Substitutions in a nanobody against a DUF1858 domain

The binder covered a mostly helical surface of a DUF1858 domain-containing protein from a Nitrospirota bacterium, where exposed hydrophobic side chains lie beside a glutamate-rich helix and its preceding loop. Nothing here was made or assayed, and all structures and outcomes are predictions.

Target sequence: MLKKMKKEDINPDTKISALLQEHPELMDFFLSLGLCGCEYGHDPSLGWPLWRAAKEKNLQVKELIEEIKKRLP

Starting nanobody (113 residues): QVQLQESGGGLVQAGGSLRLSCAASGNPDDLSLMGWYRQAPGKEREFVAAILWRGSAAYADSVKGRFTISRDNAKNTVYLQMNSLKPEDTAVYYCASGAPKYWGQGTQVTVSS

Predicted complex (target, then binder):
Amino acid sequence: MLKKMKKEDINPDTKISALLQEHPELMDFFLSLGLCGCEYGHDPSLGWPLWRAAKEKNLQVKELIEEIKKRLP
Amino acid sequence: QVQLQESGGGLVQAGGSLRLSCAASGNPDDLSLMGWYRQAPGKEREFVAAILWRGSAAYADSVKGRFTISRDNAKNTVYLQMNSLKPEDTAVYYCASGAPKYWGQGTQVTVSS
Repeated sequence: MLKKMKKEDINPDTKISALLQEHPELMDFFLSLGLCGCEYGHDPSLGWPLWRAAKEKNLQVKELIEEIKKRLP
Repeated sequence: QVQLQESGGGLVQAGGSLRLSCAASGNPDDLSLMGWYRQAPGKEREFVAAILWRGSAAYADSVKGRFTISRDNAKNTVYLQMNSLKPEDTAVYYCASGAPKYWGQGTQVTVSS
């Protein structure tokens, strides 16, 4: 049984891979922050929750989530 | 539609500094994520830095501690302060608005040894 991720369900524990499954258009957004699996087999960020992606890139997780939500219907 | 115009590139000696500017115009919703990329001859374009509307900023490992991205939202302008430049930083630097992606025409930075 697949559960659709809603915009309001996005939180610091949400994984990047889960977001990309529901909203593949977010790939360019994550690439623009230097995140993603665009390095073949060398970038584990797809498995990270948003709080870790934010920490690793010195971003504020609250602002990261705000920007994700702006890009969703 | 977004238009981006880079400026501030040039020739500088290793160890020197440059400040790039990117003047942006267009729909404010498309300007919330801004960034810099660079492309050296024969290489793929690579991420340098990005900044979100409220000033949160991310950097490639190769430039951390040397480059600073900033923005002036009143002027719709993004800056890249580049310090301690190395010959490896030689590239065309492109300003970009995030997804959907818009690109400037690029500004050349050449760092001589």

Numbering runs sequentially along each chain, without an antibody scheme. Substitutions always refer to the binder. Each variant was built on and compared with the reference, the best design up to that point.

For L33I+L52R, predicted binding to the target was lower. Binder L33 in CDR1 had rested on target F29 and S32, and binder L52 in CDR2 against target E63 and E67. Arginine might have paired with those glutamates, but the variant had no reliable pose in which to check this.

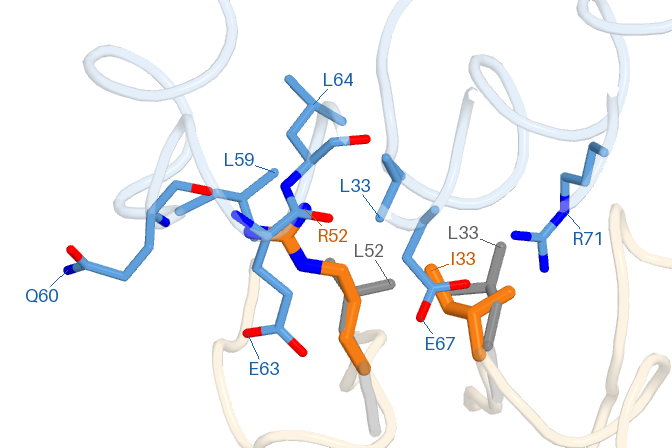
L33I+L52R overlaid on the reference pose near target L33, E63 and E67, with old side chains gray, new ones orange and target residues blue. Throughout, dashed lines are the polar contacts of just the one model drawn; the description keeps to bonds found in a majority of the models.

Put simply, W53L+K101D was expected to make the binder stick less tightly. The backbone of binder W53 had hydrogen bonded to target E63, and K101 in CDR3 to target S32. No dependable pose emerged. Reversing the charge at 101 may have been costly on this acidic surface, though it was not tested alone.

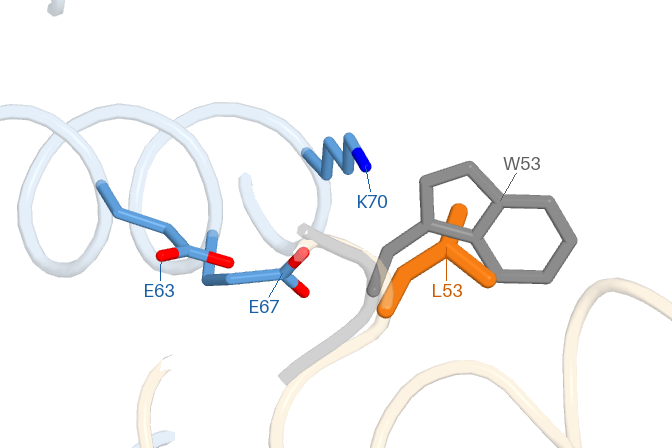
W53L beside target E63, E67 and K70.

Against the target, the S32A+L33I variant performed worse than the reference in the model and could not be placed with confidence. Alanine removed the hydroxyl from binder S32, a hydrogen-bond partner of target E67, while isoleucine moved a branch closer to the backbone beside target F29. Either could have disturbed CDR1.

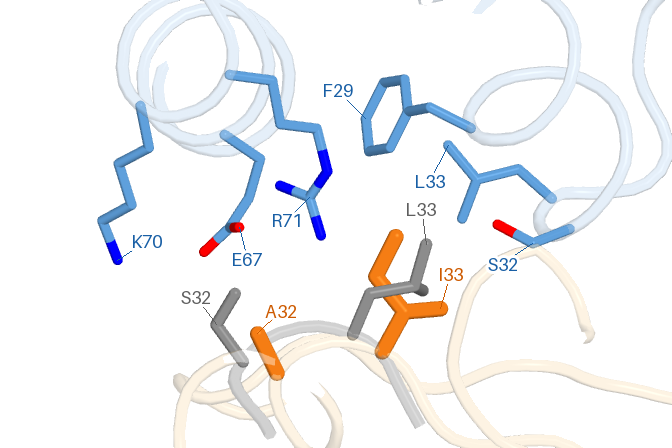
S32A+L33I near target F29, S32 and E67.

For R54Y+A99Y, computed binding fell, and the pose was uncertain. Tyrosine could not reproduce the salt bridge from binder R54 to target E66. It may also have been too large at 99, where alanine had fitted against target D28 and F29.

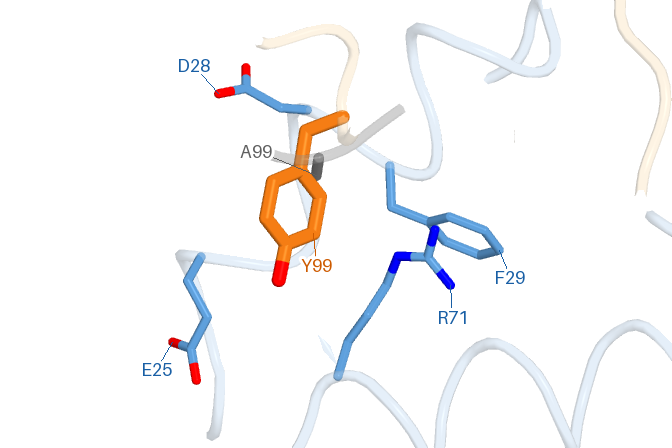
A99Y beside target D28, F29 and R71.

L52F+A57T+P100F was predicted to loosen the binder's hold. Binder A57 had only grazed target K57, N58 and L59, and P100 had brushed target D28, whereas L52 lay against the acidic helix. All three side chains grew, so crowding was plausible, but no trustworthy pose showed where.

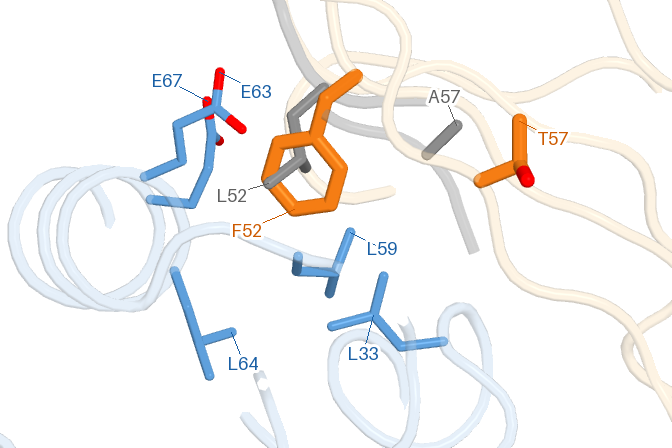
L52F+A57T near target L59, E63 and E67.

The S32V+Y59K variant did worse than the reference in the prediction, with no settled binding position. Valine lacked serine's hydroxyl for target E67, and binder Y59 in CDR2, previously in faint contact with target K57, became a like charge that could repel it.

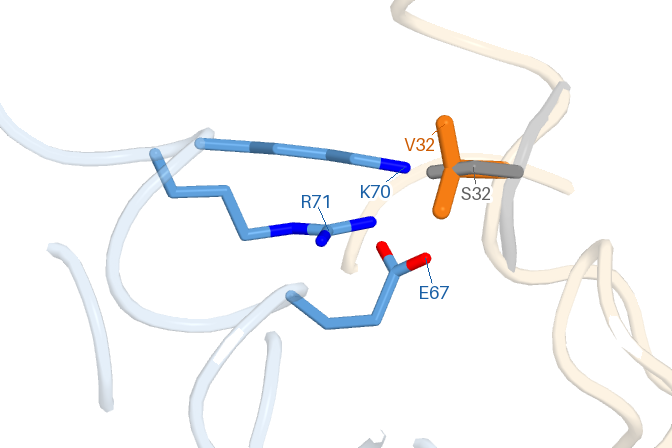
S32V overlaid on the reference pose near target E67, K70 and R71.

For W53Y+R54K+P100L, predicted binding was higher. Binder K54 kept arginine's salt bridge to target E66, along with the packing and backbone hydrogen bond at E63, although Y53 lost its own bond to E63. Binder L100 reached target L31 and S32, where proline had merely skimmed D28. Framework Y37 gained packing on target S32 and a hydrogen bond to its backbone, while binder L33 lost contact with that serine. The added packing may explain the gain, but no substitution was isolated. This variant became the reference.

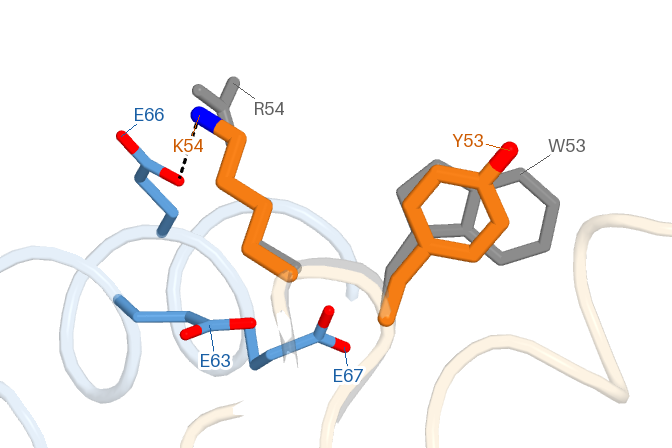
W53Y+R54K beside target E63, E66 and E67.

Y53R+S56N was expected to make the binder stick far less tightly. Binder Y53 had little contact to lose, but S56 had nestled against target L59 and hydrogen bonded to the Q60 backbone and to E63. Asparagine may not have fitted this close polar arrangement, though without a credible pose that remained a guess.

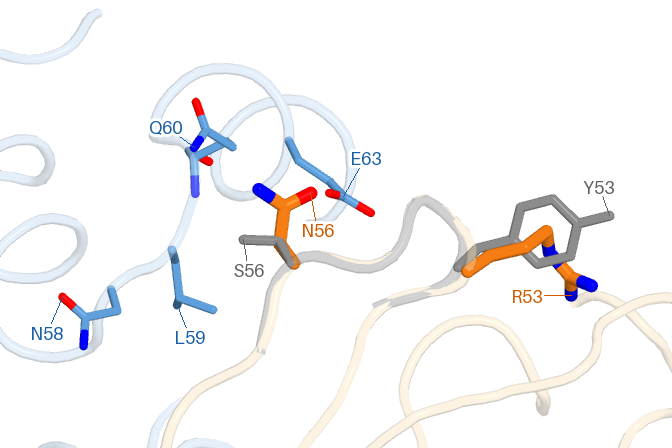
Y53R+S56N overlaid on the reference pose near target L59, Q60 and E63.

Against the target, the S32R+L33P variant outperformed the reference in the model. Binder R32 replaced serine's hydrogen bond to target E67 with a salt bridge and added a backbone hydrogen bond to target R71. It also lay against target K70, bringing like charges together. Binder P33 kept leucine's contacts with target F29 and L33, and binder L52 now reached target L33 too. Proline may have stiffened CDR1 while still covering the hydrophobic patch. Both substitutions were carried forward.

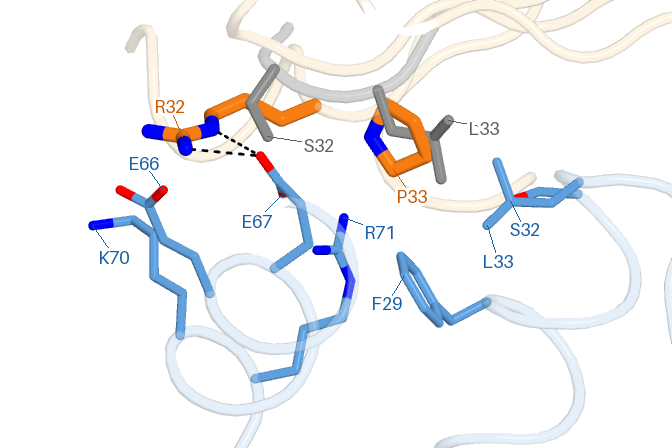
S32R+L33P among target F29, L33, E67, K70 and R71.

For R32S+Y59I, computed binding rose. The restored binder S32 hydrogen bonded to target E67 and kept the backbone bond to R71, without a positive charge next to target K70. Binder I59 stayed marginal to target K57, as tyrosine had been, and the Y53 backbone gained a bond to target E67. Relief of repulsion may have helped, and arginine was evidently dispensable in this background. This became the reference.

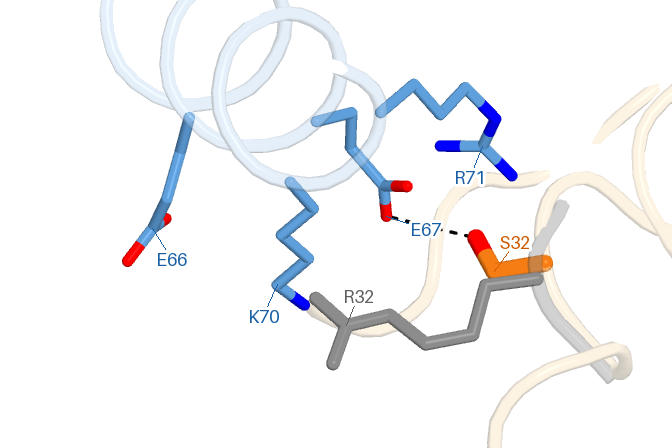
R32S beside target E67, K70 and R71.

S32W+L52N was predicted to weaken the binder's grip greatly, and no clear pose was found. Tryptophan put a bulky ring where binder S32 had bonded to target E67 and R71. Asparagine made position 52 polar where leucine had covered target L33 and leaned on E63 and E67.

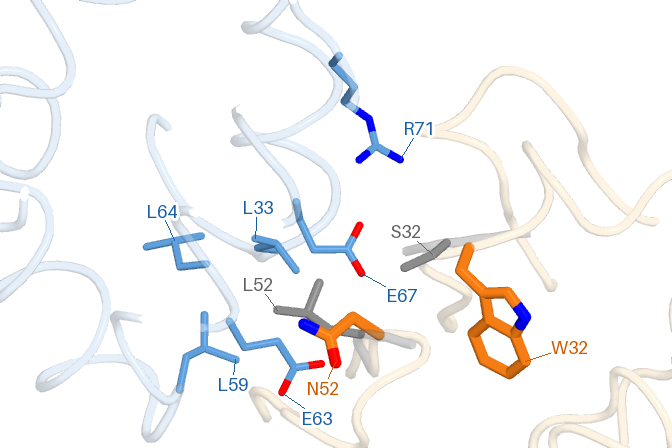
S32W+L52N overlaid on the reference pose near target L33, E63, E67 and R71.

The P33M+L100K variant performed far worse than the reference in the prediction, with its placement unresolved. Flexible methionine replaced the rigid ring on target F29 and L33, and a charge replaced the leucine on target L31 and S32. Either could have undone the nonpolar packing.

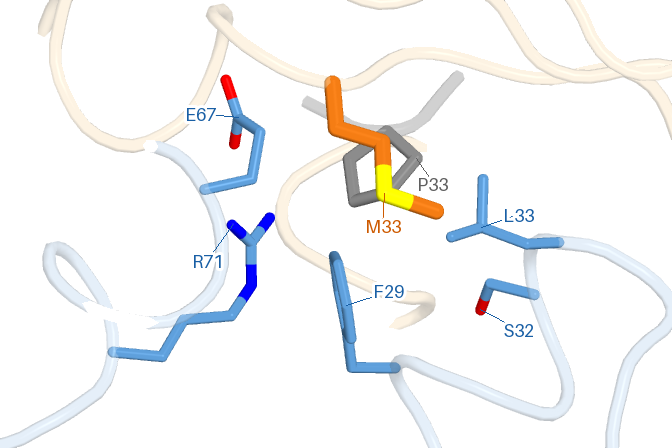
P33M near target F29, S32 and L33.

For L52Y+A57V, predicted binding was much lower, and the binder could not be docked reliably. As with L52F+A57T, an aromatic ring replaced the leucine against the acidic helix while a branched residue replaced the alanine near target K57, N58 and L59. Their effects could not be separated.

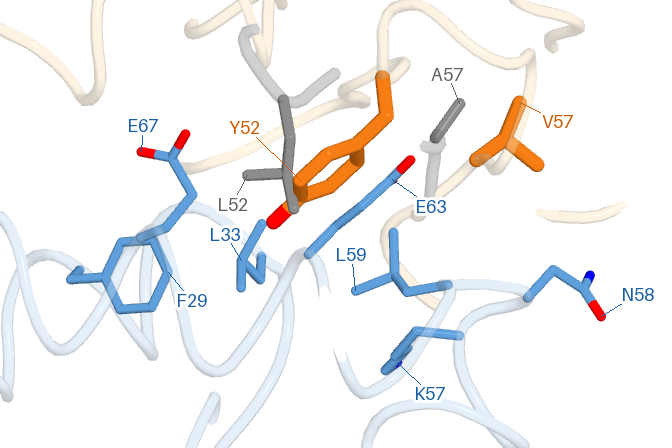
L52Y+A57V near target L33, K57, L59 and E63.

Put simply, L52T+A58I was expected to make the binder stick much less tightly. Threonine offered less nonpolar surface to target L33, and isoleucine added bulk where binder A58 had sat against target K57 and L59. A gap and a clash were both possible, but the pose was too uncertain to tell.

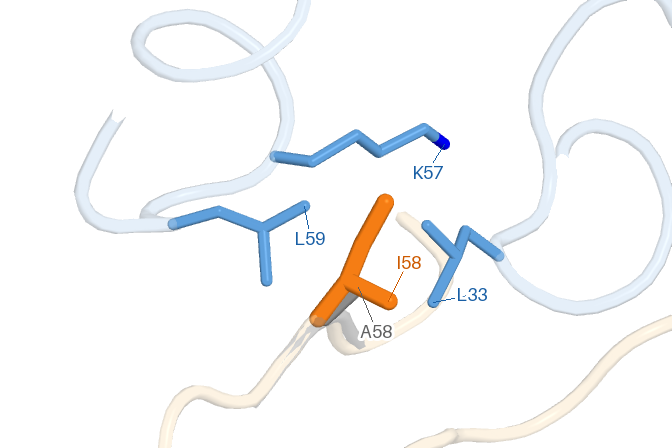
A58I overlaid on the reference pose near target L33, K57 and L59.

Against the target, the A50S+I59V variant was modelled as on par with the reference. Binder S50 in CDR2 retained alanine's contact with target L33 and added a hydrogen bond to the target S32 backbone, while V59 lost the slight touch on target K57. The new bond may only have repaid the cost of burying a hydroxyl. The reference was kept.

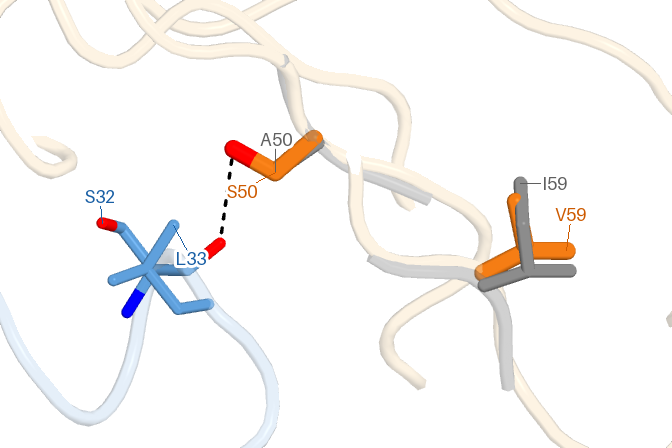
A50S+I59V, with target S32 and L33 drawn.

For A50S+A57T, computed binding declined. Binder S50 made the same contacts, and T57, like alanine, only skirted target K57, N58 and L59. The binder Y53 backbone gained a bond to target E63, but framework E44 came close to the like charge of target E39. Comparison with the previous variant cast suspicion on A57T, although its own contacts did not explain the loss.

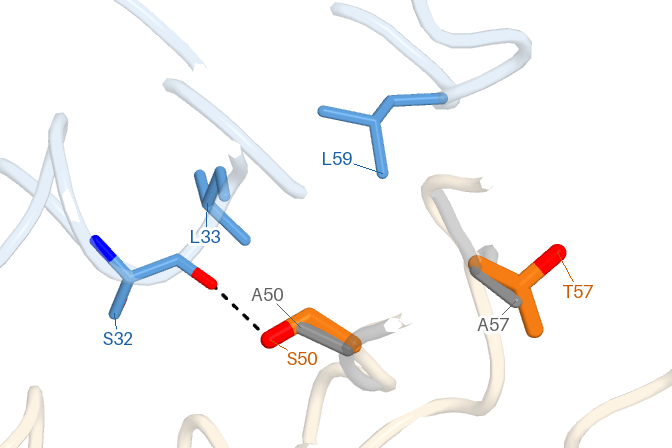
A50S+A57T near target S32, L33 and L59.

G55S+A58G was predicted to make the binder hold far less tightly. Binder S55 lost glycine's backbone hydrogen bond to target E63, and G58 lacked the methyl group that had pressed on target K57 and L59. Binder L52 also came away from target L33. New contacts from binder Y53 to target E63 and binder S56 to target Q60 did not compensate, suggesting that CDR2 had shifted to a poorer fit.

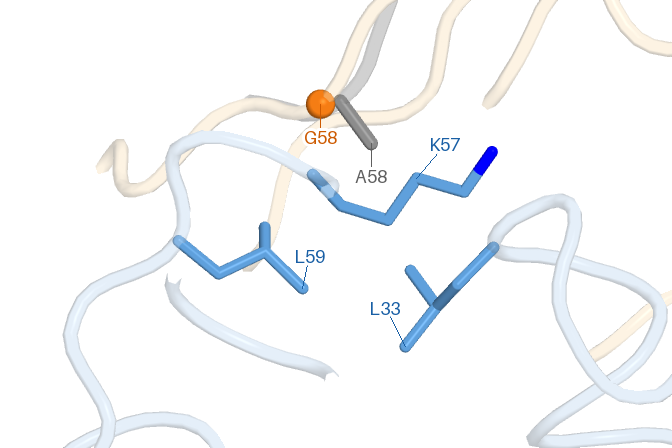
A58G beside target L33, K57 and L59.

The best design was the reference reached with R32S+Y59I, which differed from the start by L33P+W53Y+R54K+Y59I+P100L. Its predicted binding was far better than the starting nanobody's, with moderate confidence in the modelled interface.

Final sequence: QVQLQESGGGLVQAGGSLRLSCAASGNPDDLSPMGWYRQAPGKEREFVAAILYKGSAAIADSVKGRFTISRDNAKNTVYLQMNSLKPEDTAVYYCASGALKYWGQGTQVTVSS

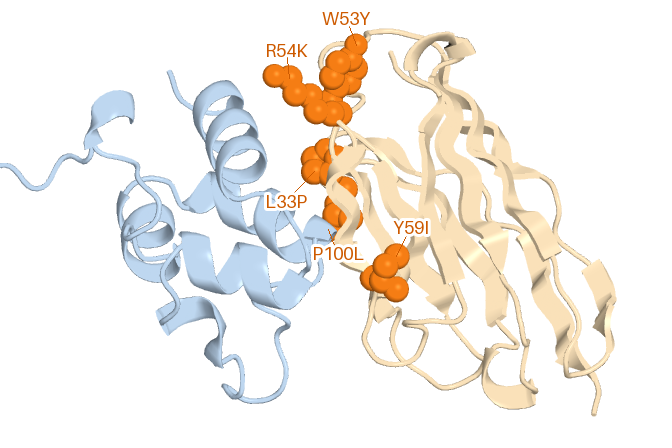
The final complex, with the target pale blue, the binder pale orange and side chains that differ from the start as orange spheres.

The predictions favored compact nonpolar cover for target F29 and L33, supplied by binder P33, A50, L52 and A99, with framework F47 and Y37 and CDR3 L100 against the stretch around target S32. Along the acidic helix they favored serine at binder 32 for target E67, a positive side chain at 54 for E66, and G55 and S56 for close hydrogen bonds to E63 and the Q60 backbone. Alanine suited binder 58, against target K57 and L59.

The changes to avoid were less certain, because substitutions always came in groups. Every variant that replaced binder L52, enlarged A57, resized A58 or put a nonpolar residue at 32 was predicted to bind worse. Overall, the models favored small residues at the close contacts, leucine where more reach was needed, and positive charge directed at target E66 and away from target K70.